# Designing a minibinder against a Pontibacter LprI family protein

The target is a lysozyme inhibitor LprI family protein from Pontibacter, and the sequence here may be just one domain of it. The site is mostly helical. Target Met37, Ala41, Ile98, Leu101 and Met102 offer a hydrophobic surface, Glu109 and Glu112 form an acidic edge, and the stretch from Cys19 to Gln32 makes a largely polar rim.

Target sequence: MYSRLLLLLCLLPIGFNACAQHKEKPDYDNVQTQVEMNRCAAQKHKEADEDLNRVYREVIIRLDTDAKALLIKAQKSWLVVRDNHCGLYEQFYEGGSIMPLMLYTCKTELTENRTKELETILKEVSSQLLAKYNEKALLTRRAFSLIDFVDLYMFILVHTWV

Starting binder, 68 residues: MDAMSRLLAYALKNAVEDGDKKPALGLMAMLVRRLGLYDEDEIDEFVKRFSPENQERIREVWREVQAM

In silico complex, binder last:
Amino acid sequence: MYSRLLLLLCLLPIGFNACAQHKEKPDYDNVQTQVEMNRCAAQKHKEADEDLNRVYREVIIRLDTDAKALLIKAQKSWLVVRDNHCGLYEQFYEGGSIMPLMLYTCKTELTENRTKELETILKEVSSQLLAKYNEKALLTRRAFSLIDFVDLYMFILVHTWV
Amino acid sequence: MDAMSRLLAYALKNAVEDGDKKPALGLMAMLVRRLGLYDEDEIDEFVKRFSPENQERIREVWREVQAM
């Protein structure tokens, strides 16, 4: 009895619809409170953070030790810059109900831009790894061809000696 | 248009209807960057989503942002 009631409550997607249901409607026909807009902006910032962290991890796993240490330091410094820069919007709109919307929009924009920067690095490092693999594969094929020539030459020498 | 831009556009509509100049300018500046609203053709297409009364209010906010 008790567990079935909890299951029914879990099937109601309360709280997710404020952001996901608000698409493609004419803006002047849509009635939203400032509280709802602020909550949606906070959720969009959270999603942007998750995307940044995903791309950051993809870059980190592809970097050697020295480059990894540089990116870790760069990312820590960037987080401080983002939070302090967007903190200006918190000060500018202090005391106003719109302040969270302005703050989270700033953070979302800077976070999305950083994700693009890291995606560019990801493309660069992935291209360099592919090129290194192809060069190694080519050198391996040349080495096998040389070995085949040596084996054939030794075979000829042995069979013509005797 | 992405979901964040739709939120900003809705907040912009509310700000211009309420006469809140400071939030309207800040919201417009953010929308200009996000949507690339740098010339008349782009703002003219953007404002079509609003009521006729709000379209001119929003164009004026945009002109002020562009003059900065």

The binder initially meets the target with its first two helices. All structures and binding outcomes here come from computer prediction rather than measurement. Each mutant is built on, and compared with, the best design so far, which I call the reference.

## The rim around target Tyr28 and Gln32

The binder is changed by p.Arg49Leu, with no net effect on predicted binding. Arg49, in the third helix, only grazes target Asp27 and Tyr28. Leucine rests against Tyr28, as binder Tyr10 now does too, but this extra packing at the rim apparently adds little. The starting design remains the reference.

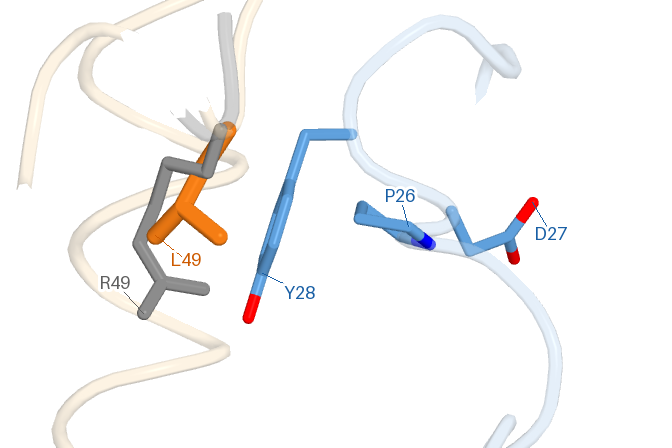
The p.Arg49Leu mutation beside target Pro26, Asp27 and Tyr28, with the old side chain gray, the new one orange and target residues blue. In every panel, a dashed line is a polar contact in that particular model; the discussion ignores those that don't recur across predictions.

Following p.Tyr10Phe, predicted affinity is about the same. Tyr10, in the first helix, lies against target Asp27, Asn30, Val31, Gln32 and Met37 and hydrogen bonds to the Gln32 backbone. Phenylalanine lacks the hydroxyl and keeps only the Gln32 packing, which suggests that tyrosine's other contacts are worth less than they appear. The mutation is not kept.

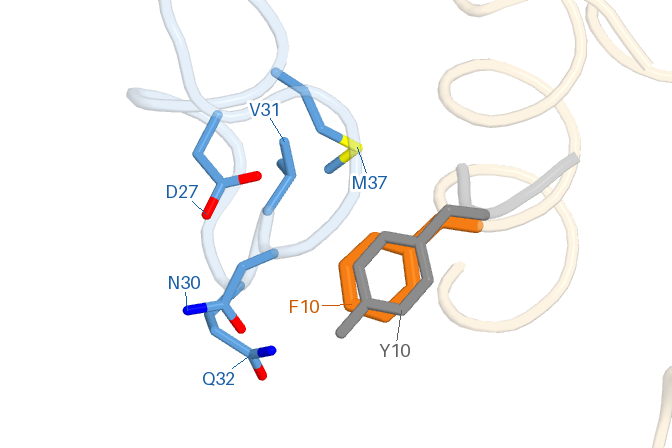
The p.Tyr10Phe mutation with target Asp27, Asn30, Val31, Gln32 and Met37.

## The acidic edge and the hydrophobic centre

Carrying p.Arg34His, the design is probably a weaker binder than the reference. Arg34 reaches from the second helix to form a salt bridge with target Glu112, whereas histidine merely brushes Glu109. Being shorter and mostly uncharged, histidine likely makes a poor partner for this acidic edge. Arginine stays.

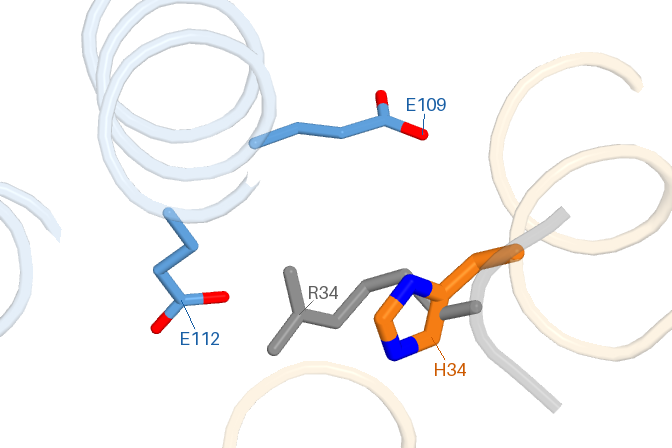
The p.Arg34His mutation near target Glu109 and Glu112.

The next mutation is p.Ala11Met, and what follows is a large predicted impairment. Ala11 sits in the first helix against target Met37. With methionine there, the complex cannot be modelled reliably. My inference is that the space suits a methyl group and a long side chain crowds it, so alanine remains.

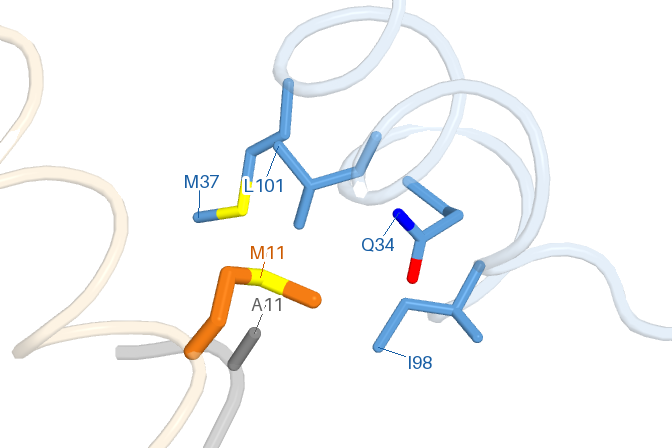
The p.Ala11Met mutation among target Gln34, Met37, Ile98 and Leu101.

With p.Leu27Thr, predicted affinity increases. Leu27, in the second helix, packs against target Ile98 and Met102, which the smaller threonine hardly reaches. Elsewhere, binder Arg6, Leu7 and Tyr10 pick up target Glu24, His22 and Pro26 respectively, while the Ala11 packing and the Arg34 salt bridge disappear. Less bulk may let the binder settle differently, though the local contacts alone do not explain the gain. This mutant becomes the reference.

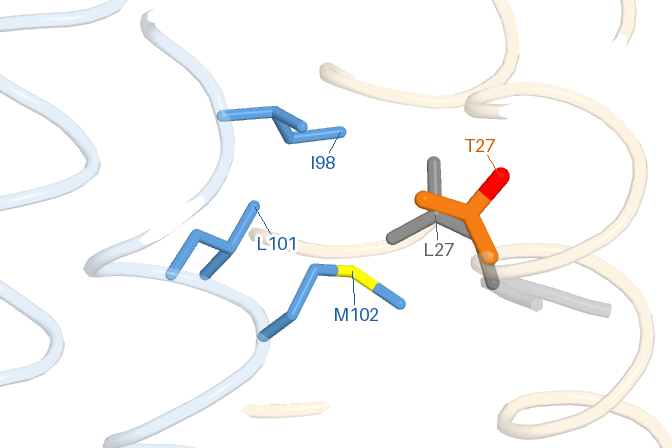
The p.Leu27Thr mutation facing target Ile98, Leu101 and Met102.

## The first helix and its neighbours

Carrying p.Met4Ile, p.Tyr10Arg, p.Lys22Arg and p.Gly26Pro together, the binder is probably far weaker. Met4 lies against target Ala41, Lys44, Thr105 and Thr108, and isoleucine retains only Lys44 and Thr108. Tyr10, which in this reference touches target His22, Pro26, Gln32 and Met37 and hydrogen bonds to Asp29, gives way to an arginine that engages only Gln32.

In the second helix, Arg22 trades the lysine's hydrogen bond to target Phe92 for a backbone bond to Tyr93. Pro26 reaches target Met102, but proline can also strain a helix. Binder Leu8 loses target Leu101, and the Arg34 salt bridge returns. No single mutation can be blamed from this mutant, and none is kept.

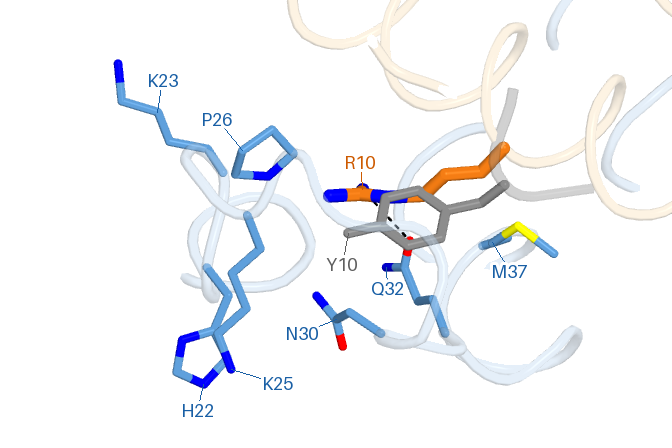
The p.Tyr10Arg mutation with target His22, Lys23, Lys25, Pro26, Asn30, Gln32 and Met37.

The binder is next changed by p.Met4Ile alone, and predicted binding is severely impaired. Methionine's packing across target Ala41, Lys44, Thr105 and Thr108 gives way to a complex with no dependable placement. Isoleucine is branched near the backbone and less flexible, so it may fit poorly in this particular background. It could account for the preceding loss by itself. The reference is unchanged.

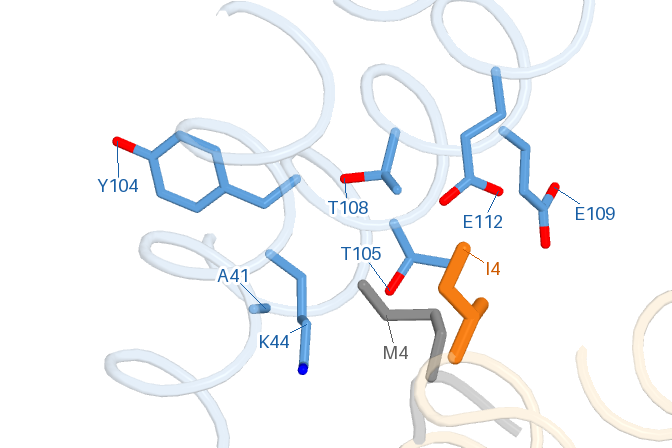
The p.Met4Ile mutation with target Ala41, Lys44, Tyr104, Thr105, Thr108, Glu109 and Glu112.

Following p.Tyr10Ile, computed affinity increases. Isoleucine gives up the tyrosine's hydrogen bond to target Asp29 and its wide spread over the rim, settling against Asn30 and Met37. Binder Arg6, Leu7 and Lys13 also release target Glu24, His22 and Pro26. A compact hydrophobic group beside Met37 seems to serve better than a broad ring touching more of the loop. This is the new reference.

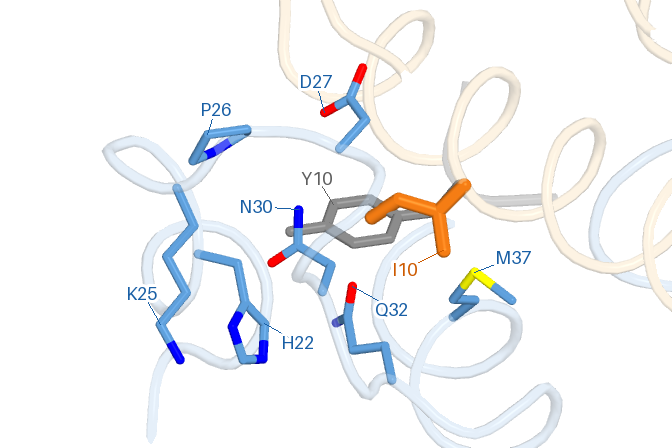
The p.Tyr10Ile mutation with target His22, Lys25, Pro26, Asp27, Asn30, Gln32 and Met37.

Carrying p.Asn14His, the design is probably a much weaker binder. Both asparagine and histidine at this first-helix position make only glancing contact with target Gln32 and Met37, so the contacts do not explain the drop. Asparagine is retained.

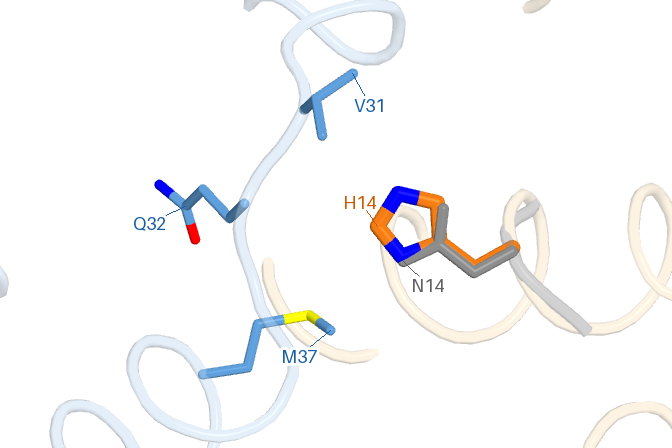
The p.Asn14His mutation near target Val31, Gln32 and Met37.

The binder then takes p.Met1Asn, p.Leu7Thr, p.Ala9Asn and p.Ser51Leu, and a large predicted impairment follows. In the reference, Leu7 nestles among target Met37, Cys40, Ala41 and Leu101. Met1 and Ala9 skim target Asp27, and Ser51, in a loop, rests on Tyr28. The mutant has no trustworthy docked structure. A small polar threonine in leucine's hydrophobic seat is a plausible cause, but it is not tested alone. The set is dropped.

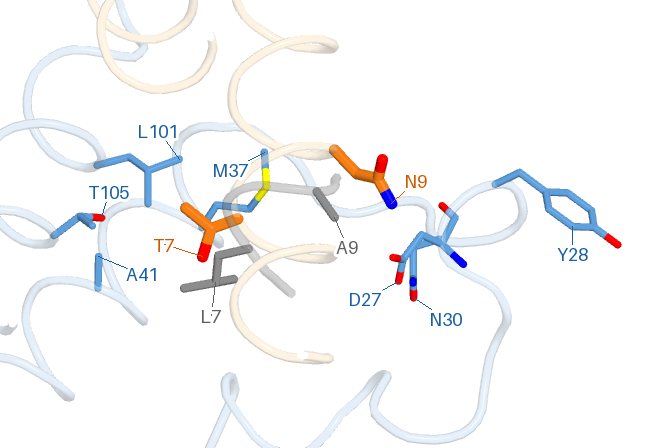
The p.Leu7Thr and p.Ala9Asn mutations, overlaid on the earlier design's pose, with target Asp27, Tyr28, Asn30, Met37, Ala41, Leu101 and Thr105.

## Around target Lys44 and across the second helix

With p.Ala3Asp, p.Met4Ile, p.Pro23Asp and p.Phe50Met, predicted affinity increases. Ala3 simply leans on target Lys44, while aspartate keeps that contact and forms salt bridges with Lys23 and Lys44. Ile4 holds target Ala41, Lys44 and Thr105 but lets go of Thr108. Asp23 touches target Ile98 as proline did, and Met50 largely gives up the phenylalanine's contact with Asp27. Binder Arg6 gains a hydrogen bond to target Gln32.

The charge pairing is an attractive explanation, though the credit belongs to the group. Notice that p.Met4Ile, so damaging earlier, is accommodated here, so its effect apparently depends on the surrounding sequence. All four mutations enter the reference.

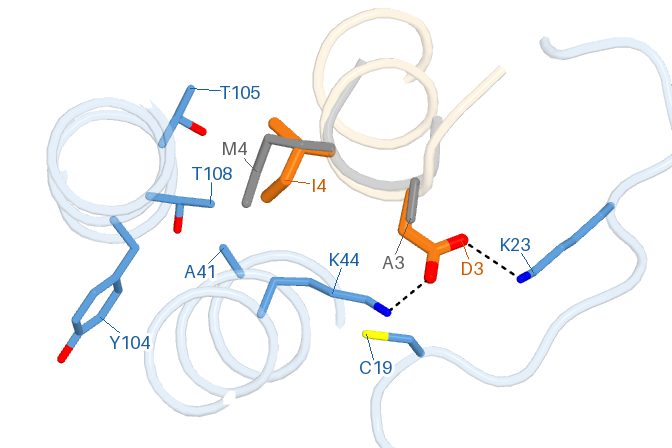
The p.Met4Ile and p.Ala3Asp mutations with target Cys19, Lys23, Ala41, Lys44, Tyr104, Thr105 and Thr108.

Carrying p.Arg6Tyr, p.Ile10Trp, p.Met30Trp and p.Ser51Val, the binder is probably far weaker. Arg6 hydrogen bonds to target Gln21, Gln32 and the Cys19 backbone, whereas tyrosine only grazes Lys23. Trp10 spreads over target Pro26, Val31, Gln32 and Met37. Trp30 keeps methionine's contacts with target Tyr89, Met102 and Thr105 and adds Cys106 and a hydrogen bond to Glu109. Position 51 shifts from target Tyr28 to Asp27.

Meanwhile binder Ile4 slips off target Ala41 and Lys44 toward Thr108, and Leu8 loses Leu101. The large rings may be levering the first helix out of place, and the lost arginine bonds may matter too. None of these mutations is kept.

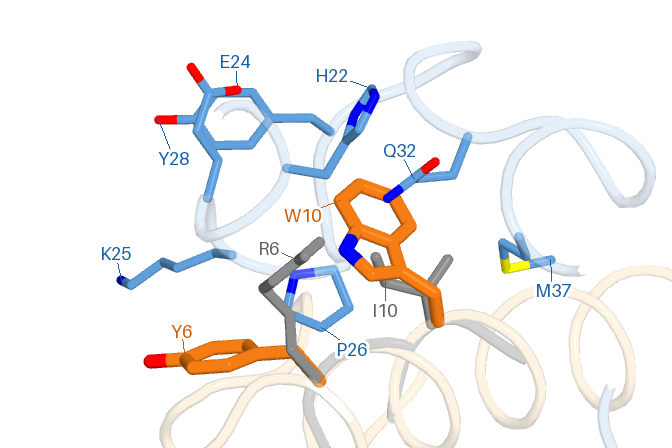
The p.Ile10Trp and p.Arg6Tyr mutations with target His22, Glu24, Lys25, Pro26, Tyr28, Gln32 and Met37.

The next mutant combines p.Ile4Val, p.Leu7Val, p.Asp23Glu and p.Arg34Tyr, and predicted binding is greatly impaired. No credible binding arrangement emerges. The valines shorten the side chains flanking target Ala41, glutamate lengthens the one beside Ile98, and tyrosine cannot supply the salt bridge Arg34 now makes with Glu109. Lost packing and lost charge could both contribute, and the reference stands.

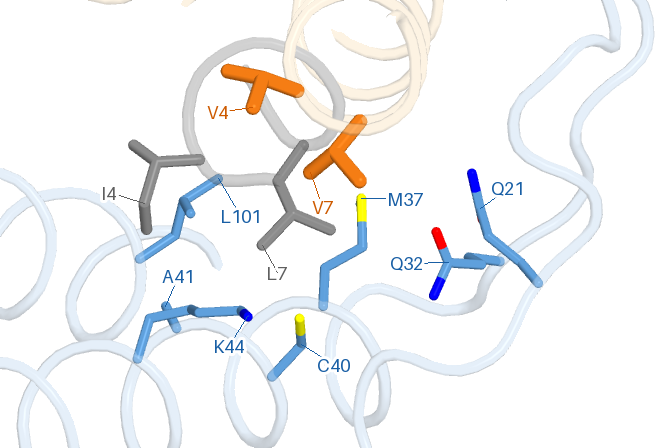
The p.Leu7Val and p.Ile4Val mutations, overlaid on the earlier design's pose, with target Gln21, Gln32, Met37, Cys40, Ala41, Lys44 and Leu101.

Following p.Asp23Phe, p.Gly26Ile, p.Arg34His and p.Ser51Tyr, predicted affinity decreases sharply. Again the binder cannot be placed with confidence. Asp23 already touches target Ile98, Gly26 lies close to Tyr93 and Met102, and Ser51 meets Tyr28, so larger replacements may not have room. The set also includes the histidine that was unfavorable alone, and it is discarded.

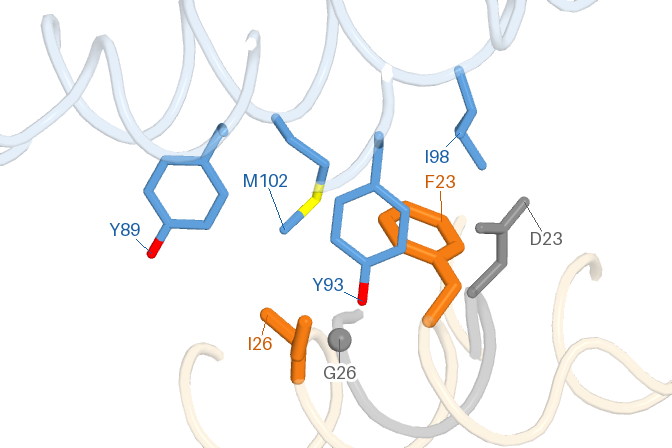
The p.Asp23Phe and p.Gly26Ile mutations facing target Tyr89, Tyr93, Ile98 and Met102.

## Polar contacts on either side of the core

Carrying p.Lys13Glu, the design is probably a weaker binder. Lys13, in the first helix, lies along target Tyr28 and hydrogen bonds to the Asn30 backbone, while glutamate finds no lasting contact. The links from binder Asp3 to target Lys23, Arg6 to Gln32 and Ile10 to Asn30 also go. Glutamate cannot donate a hydrogen bond as lysine does and may be repelled by target Asp27, loosening the whole rim. Lysine stays.

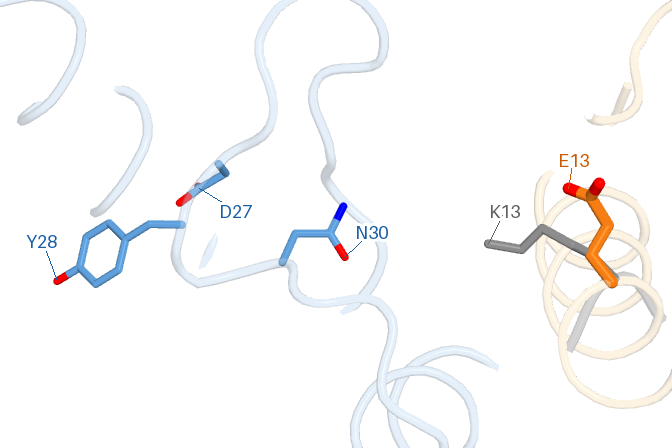
The p.Lys13Glu mutation beside target Asp27, Tyr28 and Asn30.

The binder is changed by p.Leu7Trp, p.Asn14Phe, p.Arg34His and p.Arg49Val, and predicted binding is impaired. Trp7 keeps target Met37, Cys40 and Ala41, reaches Cys19 and Lys44 and hydrogen bonds to Gln32, but leaves Leu101. Phe14 gains packing against target Met37. His34 offers target Glu109 a hydrogen bond in place of a salt bridge.

Val49 rests on target Tyr28, losing the Asp27 salt bridge and the backbone bonds that Arg49 makes in this reference. Binder Asp3 also loses target Lys23 and Lys44. The added packing seems not to repay the lost charge pairs, so the set is not kept.

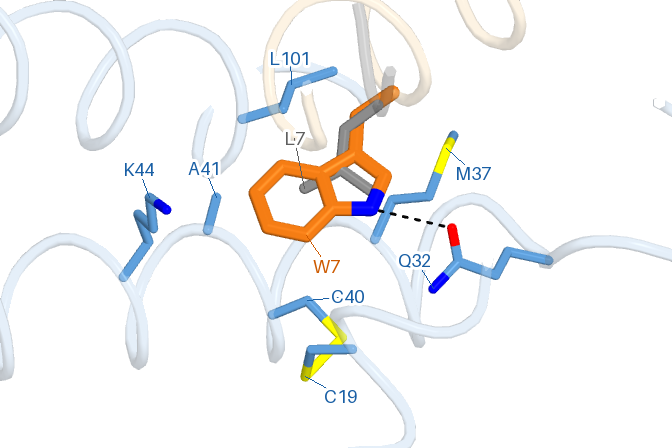
The p.Leu7Trp mutation with target Cys19, Gln32, Met37, Cys40, Ala41, Lys44 and Leu101.

With p.Arg6Leu, p.Ala9Phe, p.Thr27Leu and p.Arg34Pro, computed affinity falls steeply. The predicted complex is too uncertain to read new contacts from. Leucine cannot make Arg6's hydrogen bonds, phenylalanine adds bulk against target Asp27, and Leu27 undoes an earlier gain. Proline removes the charge facing target Glu109 and may distort the second helix. Any of these could hurt, and the reference is unchanged.

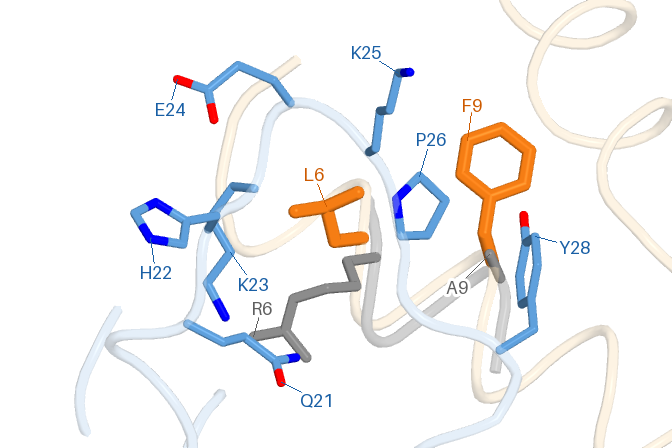
The p.Arg6Leu and p.Ala9Phe mutations with target Gln21, His22, Lys23, Glu24, Lys25, Pro26 and Tyr28.

Carrying p.Ala11Gln, p.Lys13Phe, p.Arg33Glu and p.Arg34Tyr, the binder is probably far weaker. It has no well-defined position on the target. Both arginines had paired with target Glu109, and Glu33 brings a like charge to that edge. Phe13 cannot make lysine's hydrogen bond, and Gln11 puts a larger polar group near target Met37, Ile98 and Leu101. These likely costs cannot be separated, and the set is dropped.

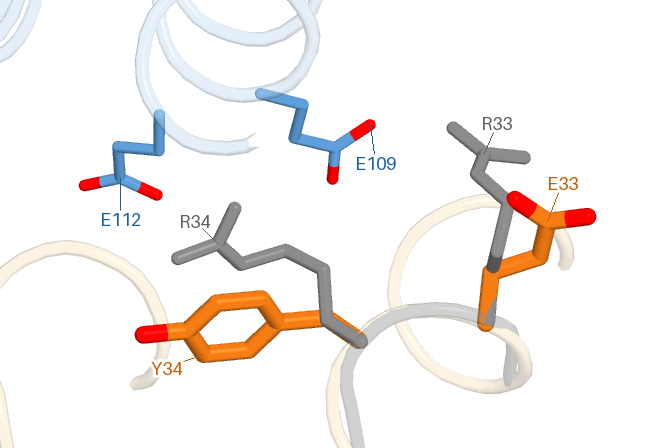
The p.Arg34Tyr and p.Arg33Glu mutations, overlaid on the earlier design's pose, near target Glu109 and Glu112.

## What this target wants from a binder

The best design carries p.Ala3Asp, p.Met4Ile, p.Tyr10Ile, p.Pro23Asp, p.Leu27Thr and p.Phe50Met. It is predicted to bind far better than the starting design, with a confidently modelled interface.

Final binder sequence: MDDISRLLAIALKNAVEDGDKKDALGTMAMLVRRLGLYDEDEIDEFVKRMSPENQERIREVWREVQAM

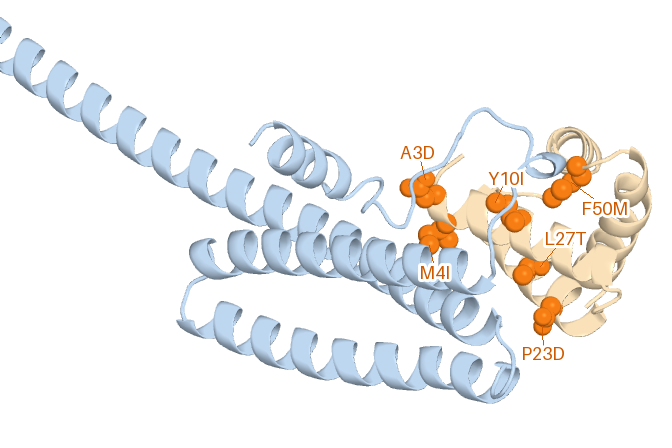
The whole final complex, with the target pale blue, the binder pale orange and side chains that differ from the start as orange spheres.

The predictions favor a centre of medium-sized hydrophobic side chains. Binder Ile4, Leu7, Leu8 and Ile10 cover the surface around target Met37, Ala41 and Leu101, while Met30 meets Tyr89, Met102 and Thr105. Position 11 does better with alanine than methionine, and position 27 with threonine than leucine. Isoleucine at position 4 is favorable only as part of a combination.

Around that centre, the predictions favor matched charges and hydrogen bond donors. Binder Asp3 faces target Lys23 and Lys44, Arg33 and Arg34 face Glu109, and Arg49 pairs with Asp27. Binder Arg6 and Lys13 bond to the rim, and Lys22 to the backbone of target Phe92. Of these, only Lys13 and Arg34 have support from single mutations.

The predictions argue against reversing the charge at binder position 13, removing it at 34, putting histidine at 14, or crowding position 11. More tentatively, since the evidence comes from combinations, they disfavor shrinking Leu7, replacing Arg6, and adding large rings or helix prolines simply to touch more of the target.